Side-chain edits in a minibinder against archaeal ribosomal protein uL29

The target is uL29, a protein of the large ribosomal subunit in Archaea. Its binding site spans two helical stretches, where exposed hydrophobic side chains sit among many charged ones.

Target sequence: MVLKASDVREMDYLERRRALVDLREELMMLYSTQTGGGVSDNPAKAKILRKQIARILTVINEEKQEQFEDEV

The starting minibinder, 84 residues long: STDFEKVFDNIVSKKGMSESEALKVAVMLADDLRELIEAGNYDKAKKILKEVGLDFEKMPDEEFVENVKKLIPEIEEAKKKAYQ

The two are predicted to dock like this:
Amino acid sequence: MVLKASDVREMDYLERRRALVDLREELMMLYSTQTGGGVSDNPAKAKILRKQIARILTVINEEKQEQFEDEV
Amino acid sequence: STDFEKVFDNIVSKKGMSESEALKVAVMLADDLRELIEAGNYDKAKKILKEVGLDFEKMPDEEFVENVKKLIPEIEEAKKKAYQ
Repeated sequence: MVLKASDVREMDYLERRRALVDLREELMMLYSTQTGGGVSDNPAKAKILRKQIARILTVINEEKQEQFEDEV
Repeated sequence: STDFEKVFDNIVSKKGMSESEALKVAVMLADDLRELIEAGNYDKAKKILKEVGLDFEKMPDEEFVENVKKLIPEIEEAKKKAYQ
């Protein structure tokens, strides 16, 4: 399943962090099986996970810009 | 420690995370709270904590900052114990 940036923007504060943690854990598990000499998982899955993580980080960065708002 | 237990329990139960995942989310929360307090954005910090079950809306800002400063180290100590 591919998370769009719009899907991430609909999440609340905790949901975004949960999604980030879940995806990072899943990626870590893939790297462990790939580098540990076990059965290799789908390498395309690692790329998909990295793209999903980047999308969440982009939205979190936008969130943090909104947290510190300059008066105009 | 009571505030930490409330935060942790709410993250675990409301979001369906494992305890390890919830702890990592709590560490991110601690980092965000530290930044907000340092920037003086207490209203935003109070709003975020309300999502995790701590309502400090009626608390004076100076007292609120002291409570957050207690909460942050408790989260970080829990992380250290989990990874020993």

One stretch offers the target's Y13, L14, R17, R18 and V21, flanked by acidic D12, E15, D22 and E25. The other offers E63, K64, Q67, F68 and E71. All structures and changes in binding here come from computation, not experiment. Each mutant is made from the parent, meaning the best design so far, and edits always refer to binder residues.

The first mutant combines G16R in a loop with V25F and L29M in helix 2. The original residues graze target R18, rest on R17 and touch Y13, respectively. Predicted binding is essentially unchanged, so the parent stays. F25 spreads over target Y13, L14 and R17, but binder K15 loses its salt bridge to target E15, so gains and losses may cancel.

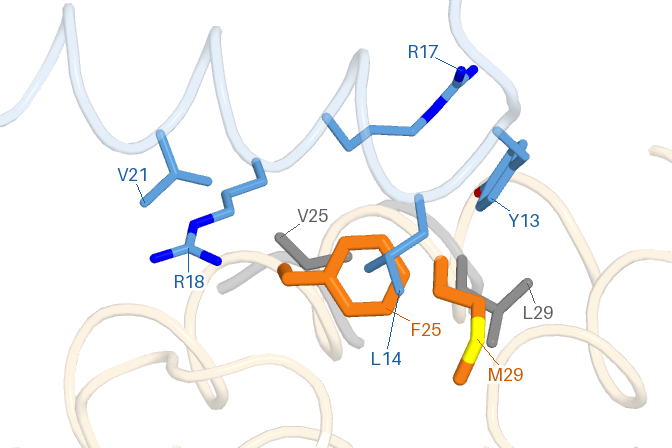
V25F and L29M near target Y13, L14 and R17, with old side chains gray, new ones orange and target residues blue. Each close-up shows one of several predicted models, with close polar atoms joined by dashes; the text follows the consensus of the predictions, so the two can differ.

Next come M28L in helix 2 and K44F in helix 3, where methionine lies against target R17 and lysine against target Q67. The pair is predicted to stabilize the complex and is carried forward. Both new residues keep those partners, while binder E35 gains contacts with target K64 and F68. Phenylalanine may offer a firmer packing surface than flexible lysine, though neither edit is tested alone.

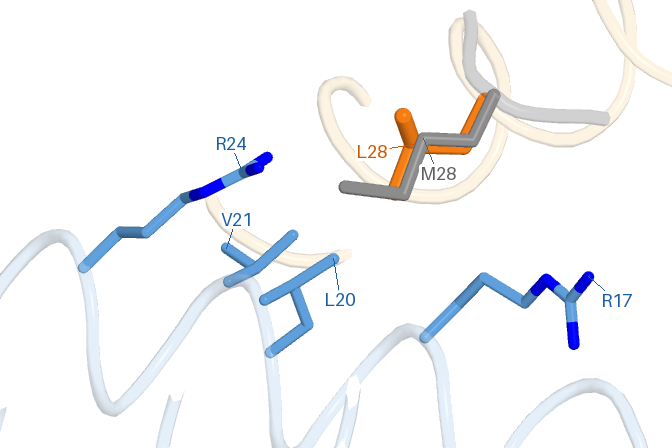
M28L beside target R17, L20, V21 and R24.

I11M, E21Q and E51Q change one residue in each of helices 1 to 3. I11 hardly reaches target L14, while the glutamates sit near target D22 and D12, respectively. This mutant ranks better and becomes the parent. Q21 hydrogen-bonds to target D22 and E25, Q51 does so to D12, and M11 remains marginal. The likely benefit is that neutral amides replace charge repulsion with hydrogen bonds.

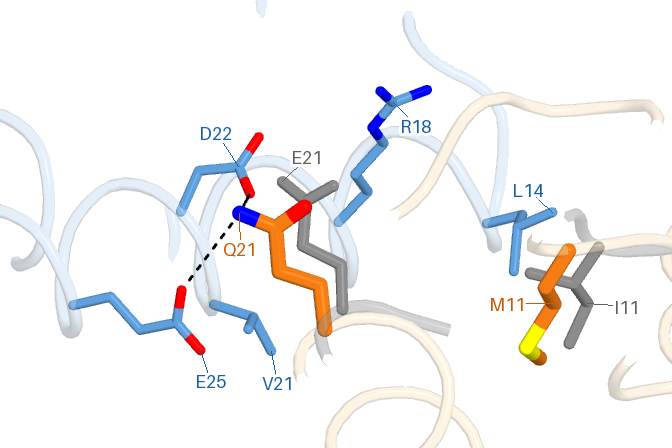
E21Q and I11M with target L14, V21, D22 and E25.

Q21Y and Q51N replace those hydrogen-bonding glutamines, and D32W replaces a helix 2 aspartate that bonds to target Y13 and pairs with R17 and K64. The result is a large predicted loss. No reliable pose emerges, so new contacts cannot be read. Putting a bulky indole into the aspartate's polar network is one plausible cause.

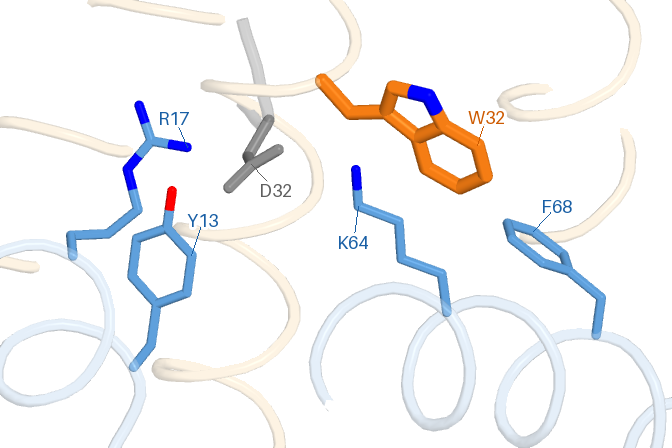
D32W with target Y13, R17, K64 and F68.

In the mutant carrying K24V, A39H and F44Y, the old lysine forms a salt bridge with target E25, the alanine has no steady partner, and the phenylalanine touches target Q67 and F68. It ranks level with the parent and is set aside. New hydrogen bonds, from H39 to target D70 and Y44 to target E63, perhaps offset the lost salt bridge.

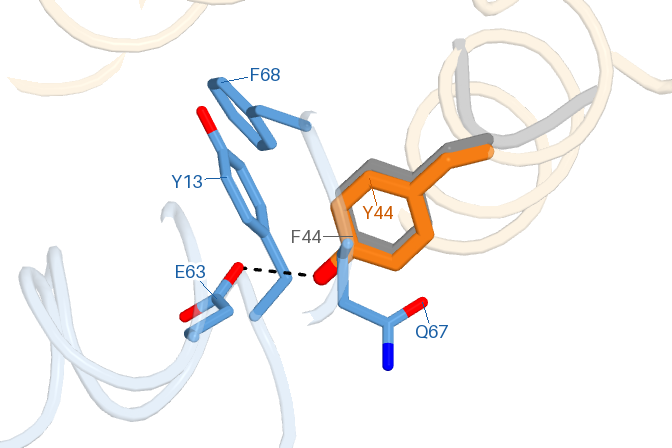
F44Y among target Y13, E63, Q67 and F68.

N41K alters a loop residue bonded to the backbone of target Q67. With it, in helix 3, come D43K, at a position without steady contact, and V52A, against target L14. Together they give a predicted gain and are kept. Both lysines reach target E71, K41 also touches F68, and A52 still meets L14. Added positive charge probably suits this acidic end of the target, although neither lysine forms a salt bridge with it.

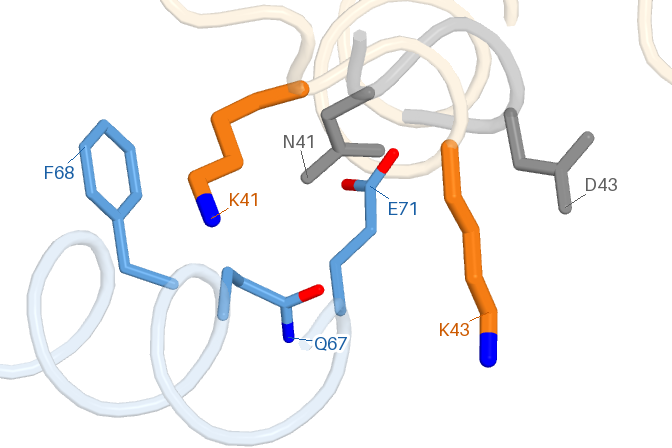
N41K and D43K near target Q67, F68 and E71.

N10Y, S20D and E57S affect the periphery: N10 in helix 1 brushes target L14, and the others lack steady partners. No real change in binding is expected, and the parent stands. Y10 settles on target L14, but D20 brings like charge near target E25, possibly cancelling any benefit.

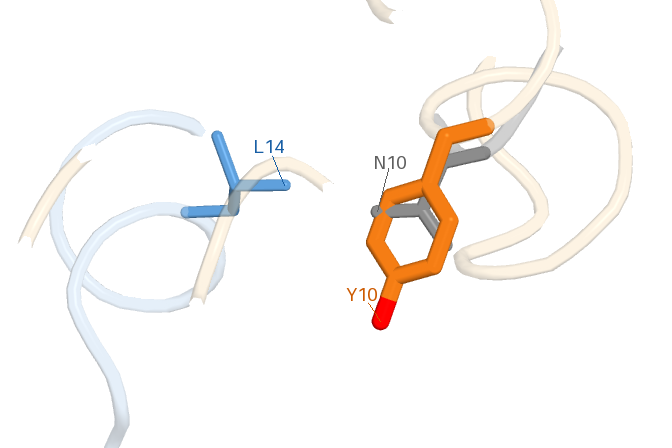
N10Y beside target L14.

L36V, K41Q and A52V follow. L36 in helix 2 touches target F68, K41 touches F68 and E71, and A52 touches L14. The combination is expected to hurt. The shorter V36 scarcely reaches target F68, while Q41 keeps its partners without the charge and V52 adds target Y13. Thinner packing or weaker electrostatic attraction could be responsible.

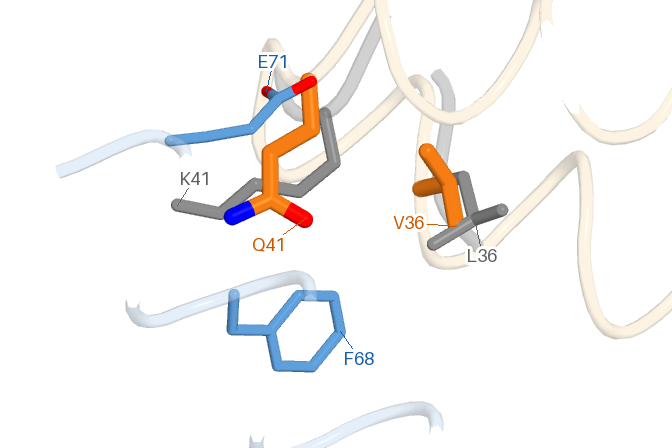
K41Q and L36V with target F68 and E71.

Another mutant carries K24H, D32E and G40H. In the parent, K24 pairs with target E25, D32 engages target Y13 and R17, and loop residue G40 skims target E71. It ranks far worse. H24 loses the salt bridge, and E32 gains one with target K64 but drops the hydrogen bond to Y13. Keeping the charge at 32 may not be enough when the side chain lengthens.

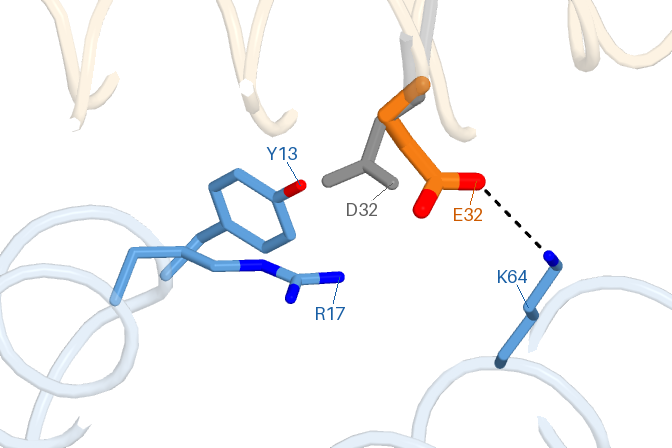
D32E among target Y13, R17 and K64.

D32E also appears with K15R and F44M. K15 in helix 1 bridges target D12 and E15, while F44 now lies across target E63, K64, Q67 and F68. These edits are predicted to destabilize the complex strongly. R15 lacks the E15 bridge, and M44 packs only against Q67. Here E32 keeps its bond to target Y13, so losing that bond cannot explain both glutamate mutants.

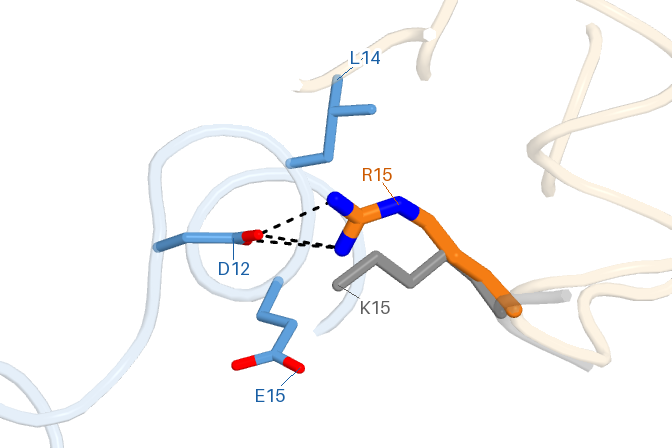
K15R near target D12, L14 and E15.

L23I, at a helix 2 position with no steady target contact, is paired with F44L, which replaces that broadly packed ring. A large loss is predicted. L44 retains target Q67 and F68 but misses E63 and K64, and binder K47 loses its salt bridge to E63. Since I23 stays off the interface, the missing ring is the likelier cause, though an effect on the binder's fold is possible.

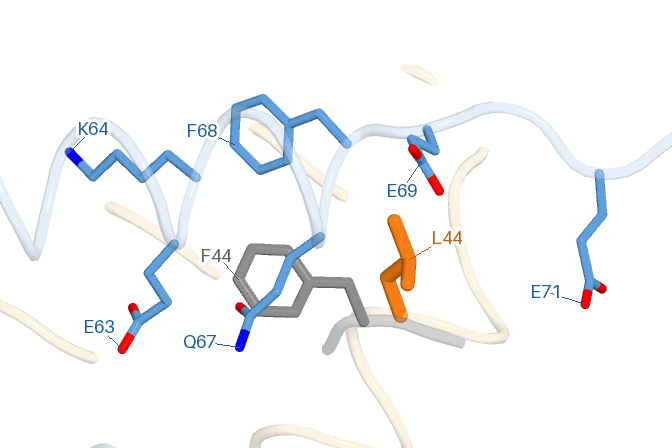
F44L with target E63, K64, Q67 and F68.

F44E and Q51E put acids in place of the same ring and of a glutamine now bonded to the backbone of target Y13. This is predicted to be very damaging. E44 touches only target Q67, and E51 keeps its bond but sits near target D12. Lost packing and renewed repulsion probably add up.

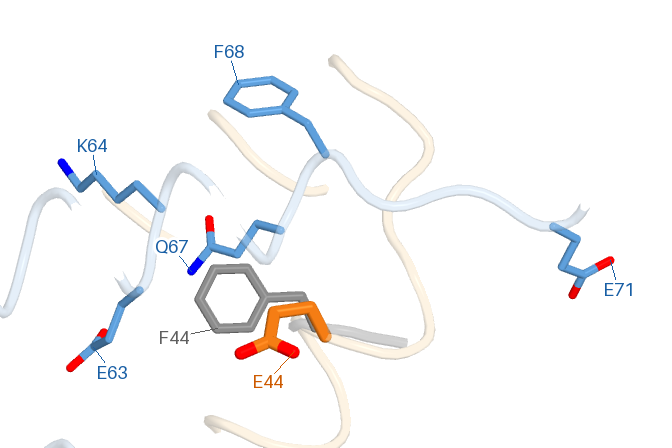
F44E near target E63, Q67, F68 and E71.

Q21D replaces the amide bonded to target D22, while F44L again swaps the ring lying between target E63 and F68. The mutant ranks far below the parent. D21 faces the like charges of target D22 and E25, and L44 makes only glancing contact with E63. Either defect could contribute.

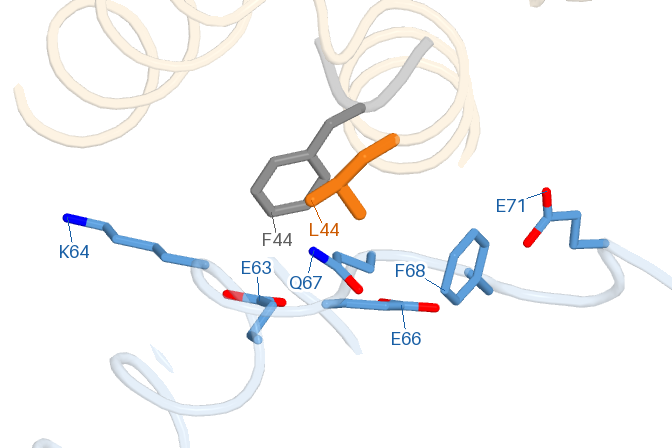
F44L alongside target E63, E66, Q67 and F68.

Q21Y and F44W enlarge those same two contact residues, and I48V trims a helix 3 residue resting on target Y13. Predicted binding falls sharply. Y21 still bonds to target D22 and V48 still meets Y13, but W44 contacts only Q67. A larger aromatic apparently need not fit where a phenyl ring does.

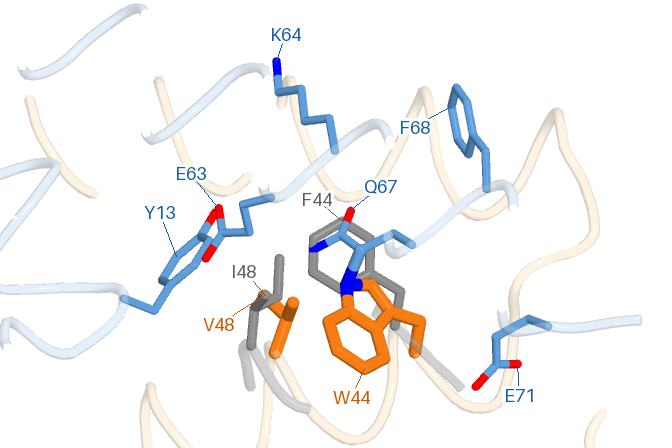
F44W and I48V with target Y13, E63, Q67 and F68.

With F44V and I48T, smaller branched residues replace the ring and the isoleucine on target Y13. The pair ranks worse. V44 reaches only target Q67 and E71, while T48 keeps Y13. Reduced hydrophobic surface is a reasonable explanation.

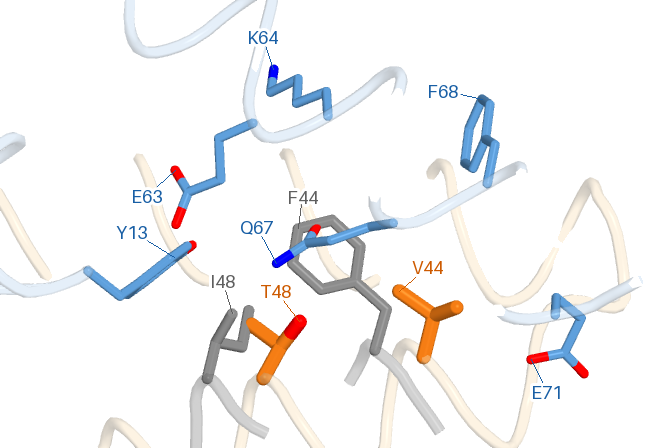
F44V and I48T near target Y13, Q67, F68 and E71.

G40L changes the loop glycine at the edge of target E71, and Q51L changes the glutamine bonded to target Y13. They are expected to hurt badly. The binder cannot be placed with confidence, so reasons are speculative: leucine cannot make the amide's hydrogen bond, and the loop may need glycine's flexibility.

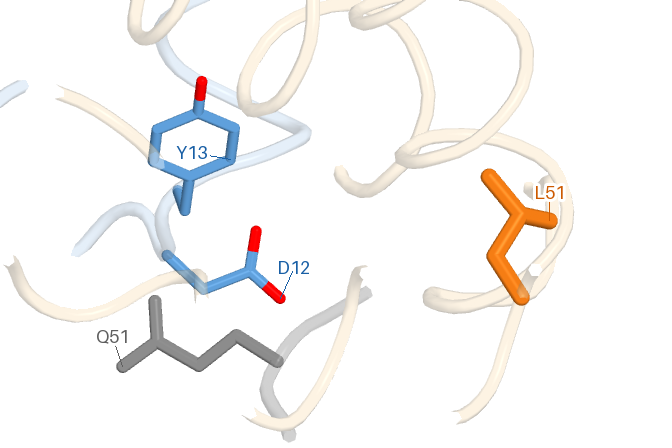
Q51L laid onto the parent's pose, with target D12 and Y13.

L29V shortens a helix 2 residue touching target Y13, and Y42K replaces a helix 3 residue with a backbone hydrogen bond to target E71. The predicted loss is large. Both contacts survive and so do not explain it. Binder M11 and M17 come away from target L14, which may reflect a wider shift in packing.

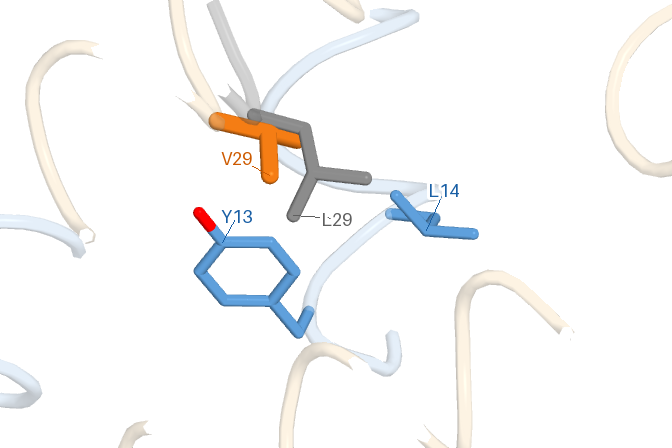
L29V beside target Y13 and L14.

Q21D and L29Y alter the binder's partners for target D22 and Y13, respectively. This mutant ranks much worse. Y29 extends over target Y13, L14 and R17, but D21 again meets acidic D22 and E25, and binder F44 loses target F68. Repulsion or the added bulk may outweigh the wider contact.

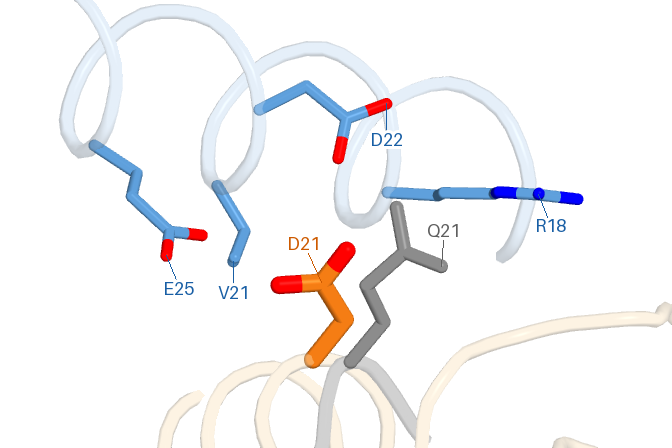
Q21D with target R18, V21, D22 and E25.

The best design is the parent formed by the sixth mutant, carrying I11M, E21Q, M28L, N41K, D43K, K44F, E51Q and V52A. It is predicted to bind far better than the start, with a confidently modelled interface.

Its sequence: STDFEKVFDNMVSKKGMSESQALKVAVLLADDLRELIEAGKYKFAKKILKQAGLDFEKMPDEEFVENVKKLIPEIEEAKKKAYQ

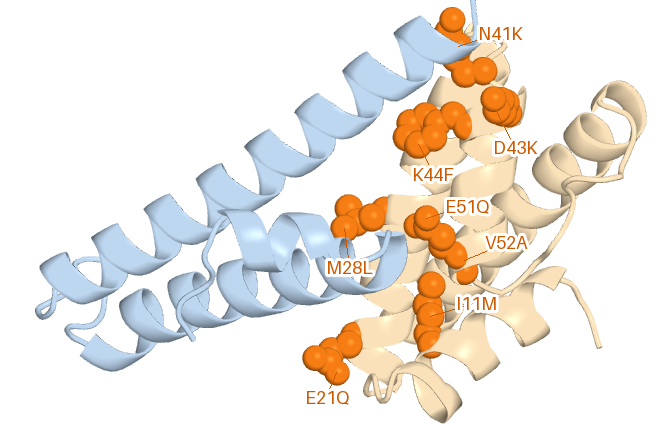
The whole final complex, with the target pale blue, the binder pale orange and side chains that differ from the start as orange spheres.

The predictions favor a binder that covers target Y13, L14 and R17 with nonpolar side chains, here M11, M17, V25, L28, L29, I48 and A52. They favor a phenyl ring at binder position 44, across target E63, K64, Q67 and F68. Tyrosine appears tolerated there, while mutants with aliphatic residues, glutamate or tryptophan all rank lower.

Around this packing, the preferred binder has a short aspartate at 32 for target Y13 and R17, glutamines at 21 and 51 beside target acids, and lysines at 15, 24, 41, 43 and 47 facing the acidic rim. The predictions argue against acids at 21 or 51, larger residues at 32 or 40, and valine or tyrosine at 29. Because every mutant combines edits, patterns that recur, above all at position 44, deserve the most trust.